Designing a minibinder against a LUD domain-containing protein

A tryptophan on a helix, next to a largely hydrophobic strand, is the most distinctive residue of this site. The target is a LUD domain-containing protein from Pseudomonadota, possibly just one domain of it, and the binder is a 65-residue miniprotein. All structures and outcomes here are computed, and none has been checked by experiment.

Target sequence: MTDARSEILQAVRSSLDLGEQRSASRVALVEKRISASEAHVQPLVEDPLIQQFCDKHAAVHGTYERVAGLTEVPSAILRHLTAKEIPIELLVGQGELLDAVLWPSDMSVEKRPATVDDSVAISEAYAGIAETGTLVLLSGQKRWTSHNFLPDDHIIILDSTLIVRHQEDIWTRLRALPDGLPRVVNLITGPSKTADVEQTVQYGAHGPRRLHLIVVEG

Starting binder: VEELDPDEPIVIDNNHNGKYDLVEIEYIVTPDGETYFVFILEDEDGRRWRLTLDEYGRVVDLREI

Structure prediction before any mutation:
Amino acid sequence: MTDARSEILQAVRSSLDLGEQRSASRVALVEKRISASEAHVQPLVEDPLIQQFCDKHAAVHGTYERVAGLTEVPSAILRHLTAKEIPIELLVGQGELLDAVLWPSDMSVEKRPATVDDSVAISEAYAGIAETGTLVLLSGQKRWTSHNFLPDDHIIILDSTLIVRHQEDIWTRLRALPDGLPRVVNLITGPSKTADVEQTVQYGAHGPRRLHLIVVEG
Amino acid sequence: VEELDPDEPIVIDNNHNGKYDLVEIEYIVTPDGETYFVFILEDEDGRRWRLTLDEYGRVVDLREI
Repeated sequence: MTDARSEILQAVRSSLDLGEQRSASRVALVEKRISASEAHVQPLVEDPLIQQFCDKHAAVHGTYERVAGLTEVPSAILRHLTAKEIPIELLVGQGELLDAVLWPSDMSVEKRPATVDDSVAISEAYAGIAETGTLVLLSGQKRWTSHNFLPDDHIIILDSTLIVRHQEDIWTRLRALPDGLPRVVNLITGPSKTADVEQTVQYGAHGPRRLHLIVVEG
Repeated sequence: VEELDPDEPIVIDNNHNGKYDLVEIEYIVTPDGETYFVFILEDEDGRRWRLTLDEYGRVVDLREI
């Protein structure tokens, strides 16, 4: 007699393999859920750092959703954009998590700089700062600066393990980067405060009007 | 009067949590289609700086104004 856990996993695999499922990600997600339920006391045990970050982000008018794993990211994005009636036409930057996302074929995904006509950009944060609800973003070869400032909707993916308590904690991590300390660091706390920047001479970039955070906990 | 330390990062902070307050953002598209972002920053001493970044976050220009 095998244990009940093995029987459950086998039944789920058989169901997923009935001609419709091709992604190992779905099988791995199910196995992860079963393992988390068996050994996992969370989300039953609050992680005060994650909750502090989310509360502070919401207090500065950001929105967020916490998801159990990477495979839930496309549906979380779809829920947000559909609720706001925003077209599902995504600019996606480079990131360790973002590069691993399997995008549904009915989502338009492009990896290019933004123009003023683009509505949505998806970026991966380097870190989150819990005491202020601040996201740390680093520009790079495929992490375009325009994604931070031109689209009205900015969706940020954050690995929950990269939330630090204080702003000072990020400097230790940044100094450890292979290329050394970056010359420029972007700290983003909440969506754009239009009044703070609308007085520019040429009505320049204003940052996003909406900042949606997806915290990935798995 | 403090000088910018070339070994320390320039922190662009949209909510006054860093050494430099973000006063203004604009962008410039050159005739050949390249985009640059111009930030007006104010330091703790009230001095203002103009920081120009390219699309990759590289500093193209930094000057006190």

In the starting model, binder residues 10 to 14 pair with the target's backbone from Arg183 to Leu187, while the binder's Pro9 and Val11 rest against that tryptophan, Trp171. The binder's Ile25, Tyr27, Phe37 and Phe39 cover a patch around the target's Phe149 and Leu150, and its loop at 54 to 57 hydrogen-bonds around the target's Thr145. Every substitution is made in the binder and compared with the running best, initially this design.

Round 1. Consider Ile10→Leu, which is predicted to worsen binding. Ile10 sits in the binder's first strand, making backbone hydrogen bonds to the target's Arg183 and Val185 and leaning on Arg183. With leucine, no reliable bound arrangement emerges. The two are equally large, so the likely difference is isoleucine's β-branching, which favors an extended strand.

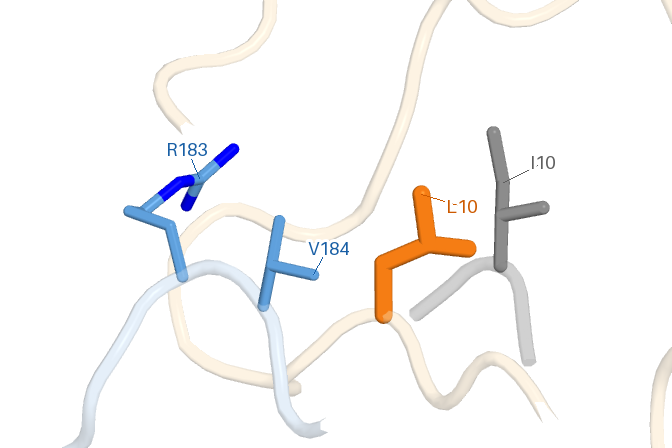
Ile10→Leu beside the target's Arg183 and Val184, with the old side chain gray, the new one orange and target residues blue. Dashes in these pictures mark polar contacts in a single prediction; the text follows the consensus of the predictions, so the two can differ.

Round 2. If the binder undergoes Asp13→Leu, the complex is expected to form less readily. Asp13, in the same strand, lies against the target's Leu187. Leucine looks like a natural partner there, yet the variant cannot be placed with confidence. The contacts do not explain why.

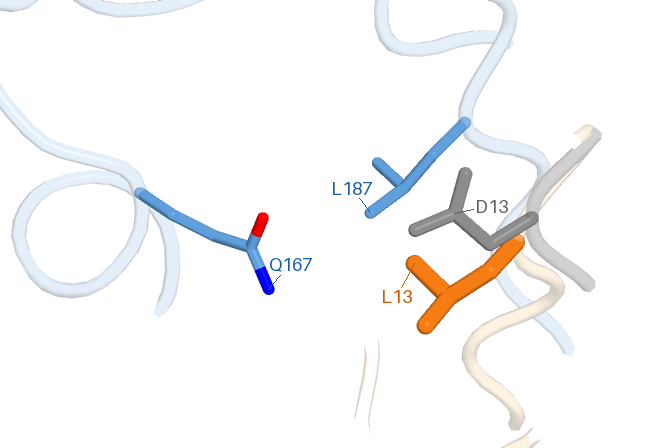
Asp13→Leu, laid onto the earlier pose, near the target's Gln167 and Leu187.

Round 3. Assuming the binder acquires Ile10→Gln and Phe37→Thr, the modelled complex is less stable. Phe37, in the third strand, covers the target's Thr145, Ser146 and Leu150, an area threonine is probably too small to span. Glutamine removes the β-branch at 10. The binding mode becomes uncertain, and either substitution could be responsible.

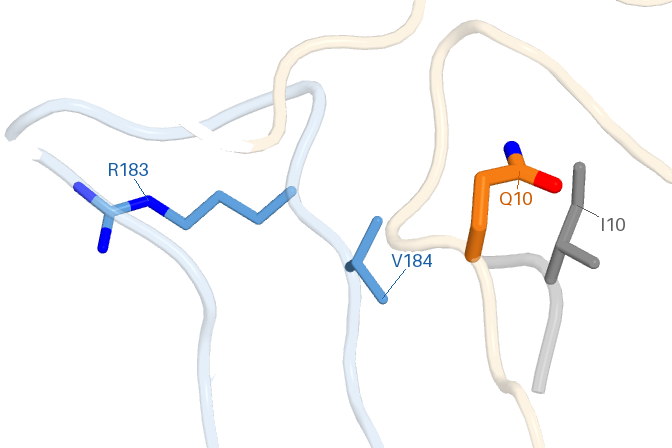
Ile10→Gln beside the target's Arg183 and Val184.

Round 4. A note on Glu8→Gln with Asn15→Thr: the pair weakens predicted affinity. Both lie in loops flanking the first strand. Glu8 makes a backbone hydrogen bond to the target's Arg183, while Asn15 touches Thr189 and hydrogen-bonds to Lys193. The variant has no dependable pose, so the cause of the loss is unclear.

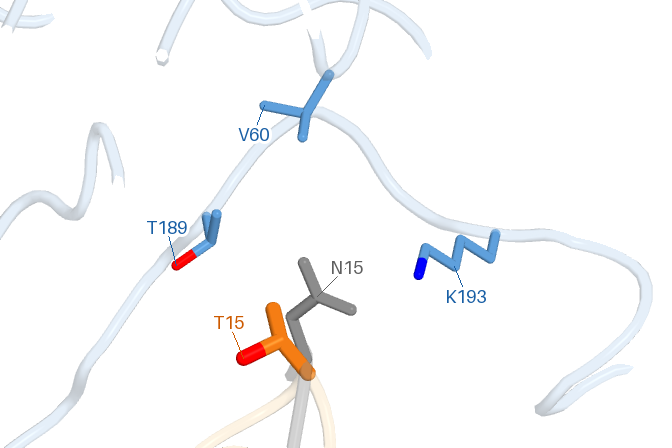
Asn15→Thr, laid onto the earlier pose, near the target's Val60, Thr189 and Lys193.

Round 5. The variant with Ile10→Glu and Asn14→Lys is computed to be affinity-lowering. Asn14 pairs with the backbone of the target's Leu187, touches Ile188, and hydrogen-bonds to the backbones of Thr189 and Gly190. Lysine is unlikely to reproduce a short amide's geometry, but Ile10 is lost too and the docking is unresolved, so neither can be singled out.

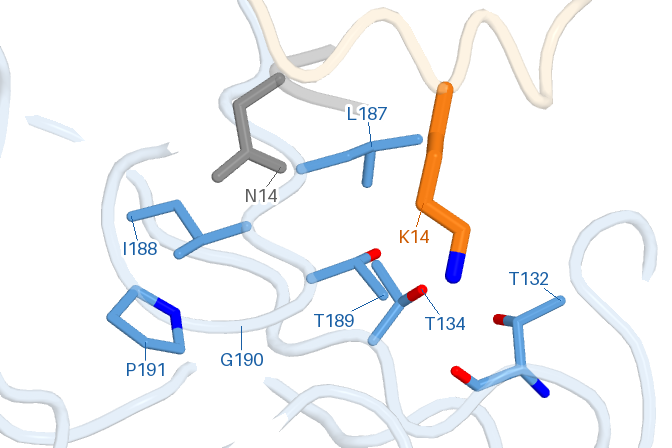
Asn14→Lys, laid onto the earlier pose, near the target's Leu187, Ile188, Thr189 and Gly190.

Round 6. Consider Ile10→Trp, which tends to worsen binding in the predictions. The model no longer settles on a position for the binder. A large aromatic ring evidently does not replace isoleucine beside the target's Arg183, which suggests that strand geometry matters more here than hydrophobic area.

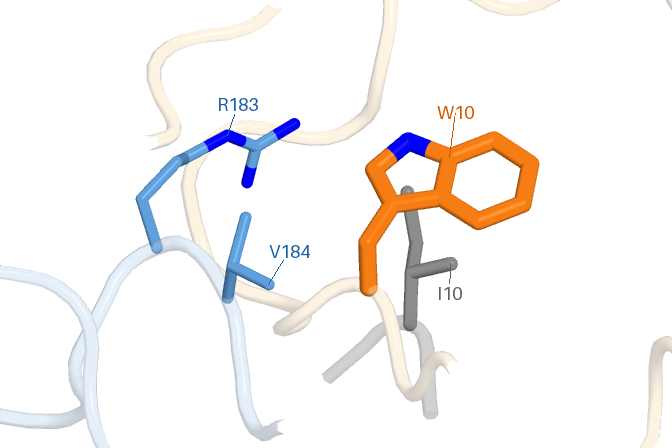
Ile10→Trp beside the target's Arg183 and Val184.

Round 7. If the binder undergoes Tyr27→Arg, the complex is predicted to form less readily. Tyr27, in the second strand, lays its ring against the target's Val116, Leu150 and Ala205. With arginine, no trustworthy pose is found. A flexible, charged side chain is plausibly a poor match for these nonpolar neighbors.

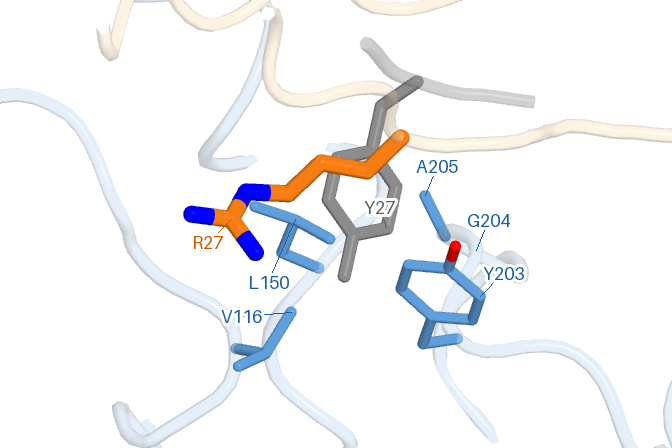
Tyr27→Arg near the target's Val116, Leu150 and Ala205.

Round 8. Assuming the binder acquires Glu55→Gln, the complex should be about as stable as before, by prediction. Glu55 lies against the target's Trp144 and hydrogen-bonds to Thr145 and Ser146, whereas glutamine only grazes Pro113, Trp144 and Thr145. The binder's Asp54 loses its bond to Thr145, and its Tyr56 trades contact with Gly140 for Trp144, which may partly compensate. Glu55 stays.

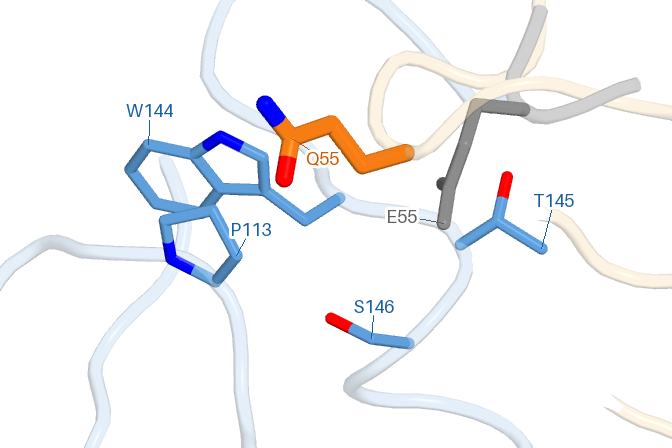
Glu55→Gln near the target's Pro113, Trp144, Thr145 and Ser146.

Round 9. A note on Pro6→Glu: it leaves predicted affinity roughly as it is. This loop proline only brushes the target's Arg183, and glutamate forms no lasting contact despite the opposite charge nearby. The binder's Pro9 also slips off the target's Leu181. Position 6 seems peripheral, and the substitution is not kept.

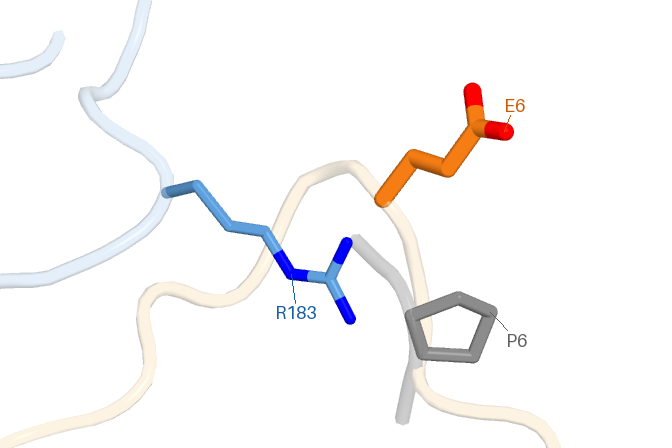
Pro6→Glu near the target's Arg183.

Round 10. Variant Ile10→Asn is computed to be affinity-lowering. The pairing with the target's Arg183 and Val185 gives way to an ill-defined complex. Asparagine is a poor strand former and, like leucine, glutamine, glutamate and tryptophan, lacks a β-branch, which is the simplest explanation covering them all.

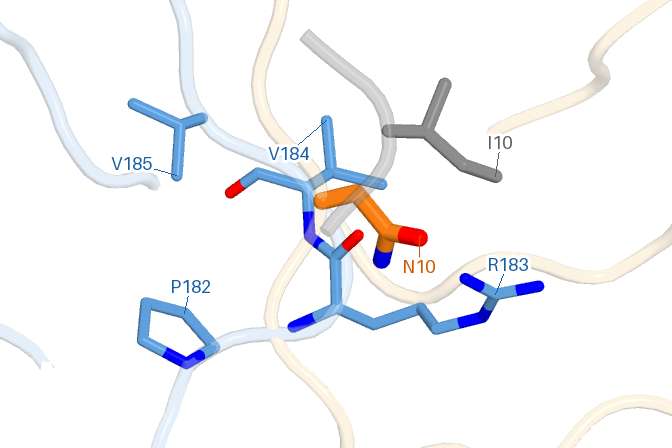
Ile10→Asn, laid onto the earlier pose, near the target's Pro182, Arg183, Val184 and Val185.

Round 11. Consider Thr35→Gln, which is predicted to improve binding. Thr35, in the third strand, has no steady contact with the target, but glutamine hydrogen-bonds to the backbone of the target's Ala114. Its extra length presumably brings the amide within reach. Although the binder's Glu55 loses a hydrogen bond to Ser146, this becomes the running best.

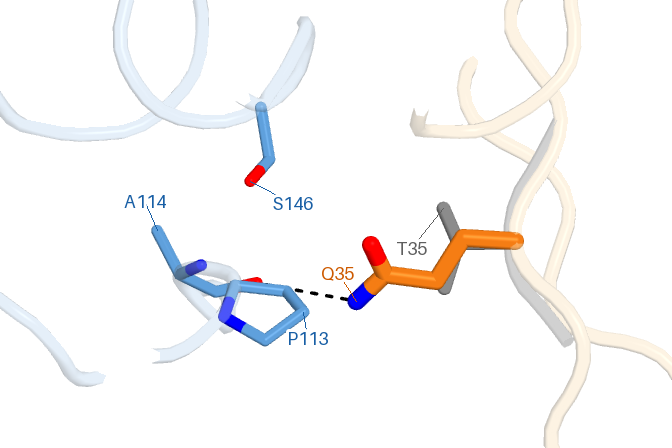
Thr35→Gln, with the old binder laid onto the new pose, near the target's Pro113, Ala114 and Ser146.

Round 12. If the binder undergoes Lys19→Phe and Tyr20→Gln, the complex is expected to form far more readily. Neither original residue holds a contact with the target, nor does Gln20 in the second strand. Phe19, in the preceding loop, settles against the target's Gln167, Trp171 and Leu187. Covering that largely nonpolar surface with a ring is the likely gain, though the substitutions are not tested separately. The binder's Glu55 also regains its bond to Ser146 and reaches Pro113, while its Tyr56 loses a backbone bond to Gly140 and its Val59 leaves Arg183. Both substitutions join the running best.

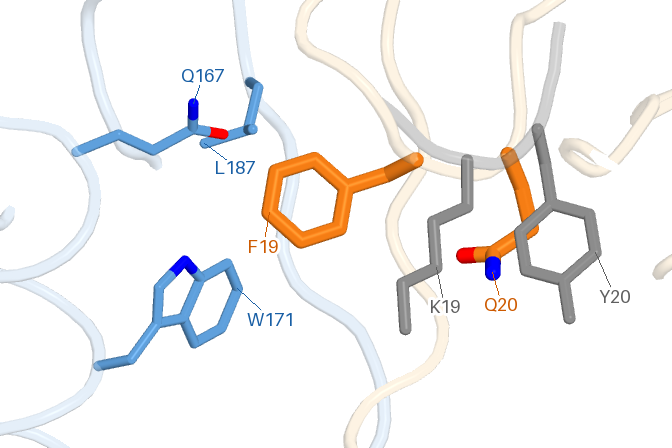
Lys19→Phe and Tyr20→Gln near the target's Gln167, Trp171 and Leu187.

Round 13. Assuming the binder acquires Glu8→Met, the modelled complex is more stable. In the running best, Glu8 only skims the target's Leu181, whereas methionine lies against Trp171. A flexible, nonpolar side chain probably suits the indole better than a carboxylate does. The binder's Ile10 also gains contact with Val184, and its Val59 returns to Arg183. Met8 is carried forward.

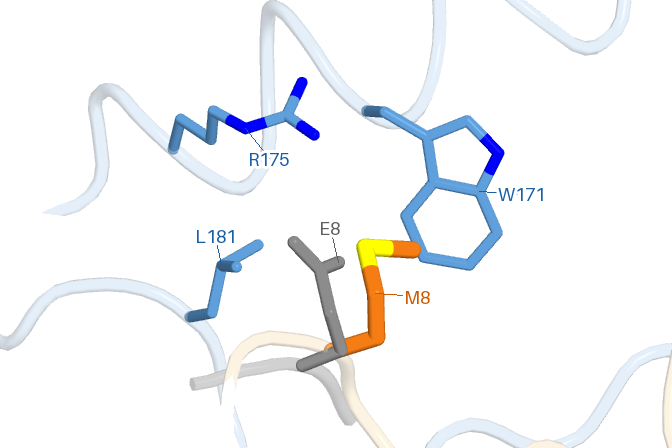
Glu8→Met near the target's Trp171, Arg175 and Leu181.

Round 14. A note on Asn15→Trp: predicted affinity is about unchanged. Asn15 now touches the target's Thr189 and hydrogen-bonds to its backbone. Tryptophan gives up that bond but rests on both Thr189 and Val60. The binder's Asn14 gains contact with Thr189, while its Glu55 loses some of its hold on Pro113, Thr145 and Ser146. The exchanges appear to cancel, and Asn15 stays.

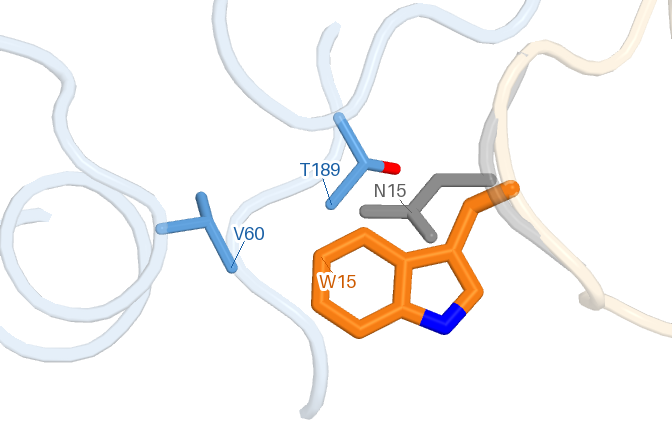
Asn15→Trp, with the old binder laid onto the new pose, near the target's Val60 and Thr189.

Round 15. The variant with Asn14→Lys and Phe37→Met is computed to be strongly affinity-lowering. Lys14 keeps the backbone pairing with the target's Leu187 but loses Ile188 and the hydrogen bonds to Thr189 and Gly190. Met37 touches Ser146 and Phe149 but leaves Thr145 and Leu150. The binder's Asp54 loses its bond to Thr145, and new contacts from its Glu26, Phe39 and Leu53 do not compensate. Both substitutions plausibly hurt, in unknown proportions.

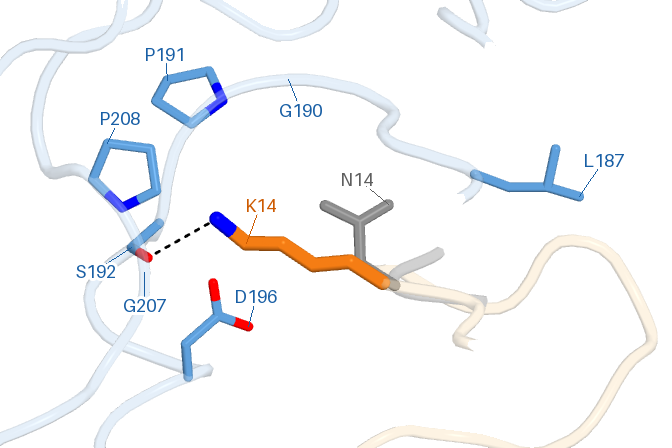
Asn14→Lys near the target's Leu187, Gly190 and Pro191.

Round 16. Consider Asp7→Val with Val59→Trp, which is predicted to worsen binding greatly. Loop position 7 hardly meets the target's Leu181 either way. Val59, also in a loop, rests on the target's Arg183, but tryptophan abandons it and merely brushes the target's Leu9 and Val12. The binder's Ile10, Asp54 and Glu55 lose contacts too. The bulky ring is the likelier culprit, though it is not tested alone.

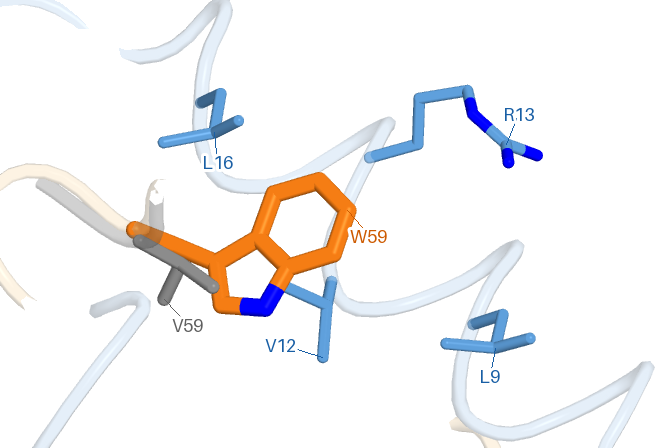
Val59→Trp, with the old binder laid onto the new pose, near the target's Leu9, Val12, Arg13 and Leu16.

Round 17. If the binder undergoes Phe37→His, the complex is expected to form far less readily. Histidine keeps only the target's Ser146, losing Thr145 and Leu150, and the binder shifts. Its Glu24 picks up Val201, but its Asn17 loses a backbone hydrogen bond to Gln167, and its Asp54 and Glu55 lose bonds to Thr145. Together with the threonine and methionine variants, this suggests that position 37 needs a full-sized nonpolar ring.

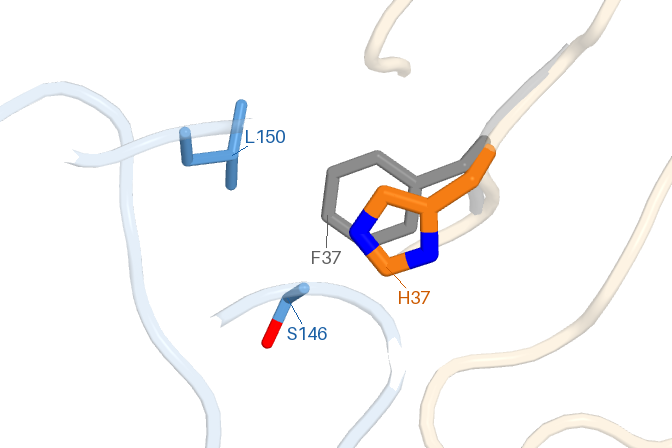
Phe37→His, with the old binder laid onto the new pose, near the target's Ser146 and Leu150.

Round 18. Assuming the binder acquires Glu26→Arg and Tyr27→His, the modelled complex is about as stable as before. Position 26, in the second strand, only grazes the target's Ala205 with either side chain. His27 keeps contact with Leu150 but loses Val116. A flat, mostly neutral ring may be enough here, which would fit the result with Arg27. Neither substitution is kept.

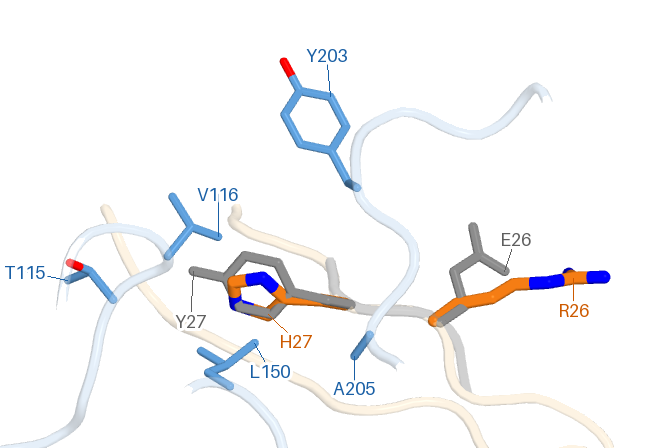
Tyr27→His and Glu26→Arg near the target's Val116, Leu150 and Ala205.

The best design overall is the one from round 13, carrying Glu8→Met, Lys19→Phe, Tyr20→Gln and Thr35→Gln. It is predicted to bind far better than the starting design, with a confidently modelled interface.

Final binder: VEELDPDMPIVIDNNHNGFQDLVEIEYIVTPDGEQYFVFILEDEDGRRWRLTLDEYGRVVDLREI

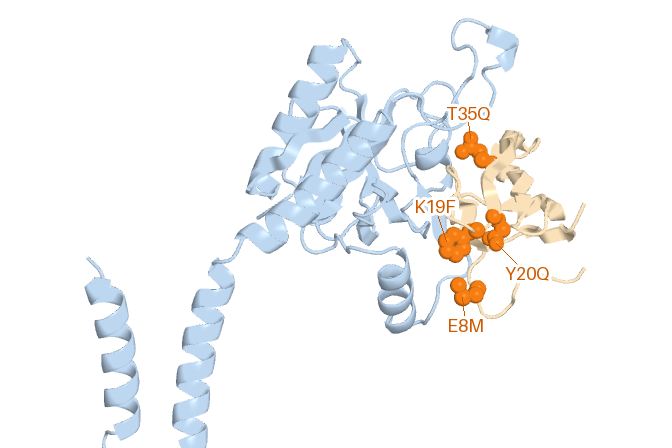
The final complex, with the target pale blue, the binder pale orange and the side chains that differ from the start as orange spheres.

So what does this target want? The predictions favor a binder strand paired with the target's Arg183 to Leu187, keeping β-branched Ile10, Asp13, and the short amide of Asn14 at its end. They favor nonpolar cover for the target's Trp171, supplied by the binder's Met8, Pro9, Val11 and Phe19. Around the target's Thr145, Phe149 and Leu150, they favor phenylalanine at binder position 37 and a flat ring at 27, alongside the untested Ile25 and Phe39. Gln35 adds a hydrogen bond to the target's Ala114 backbone, and the loop at 54 to 57 holds Thr145.

Binder positions 6, 15, 26 and 55 each tolerate a substitution without a predicted gain. The predictions argue against giving up Ile10, putting leucine at 13 or arginine at 27, and making position 37 smaller or more polar. Less certainly, since they come only from paired substitutions, they also disfavor lysine at 14 and tryptophan at 59.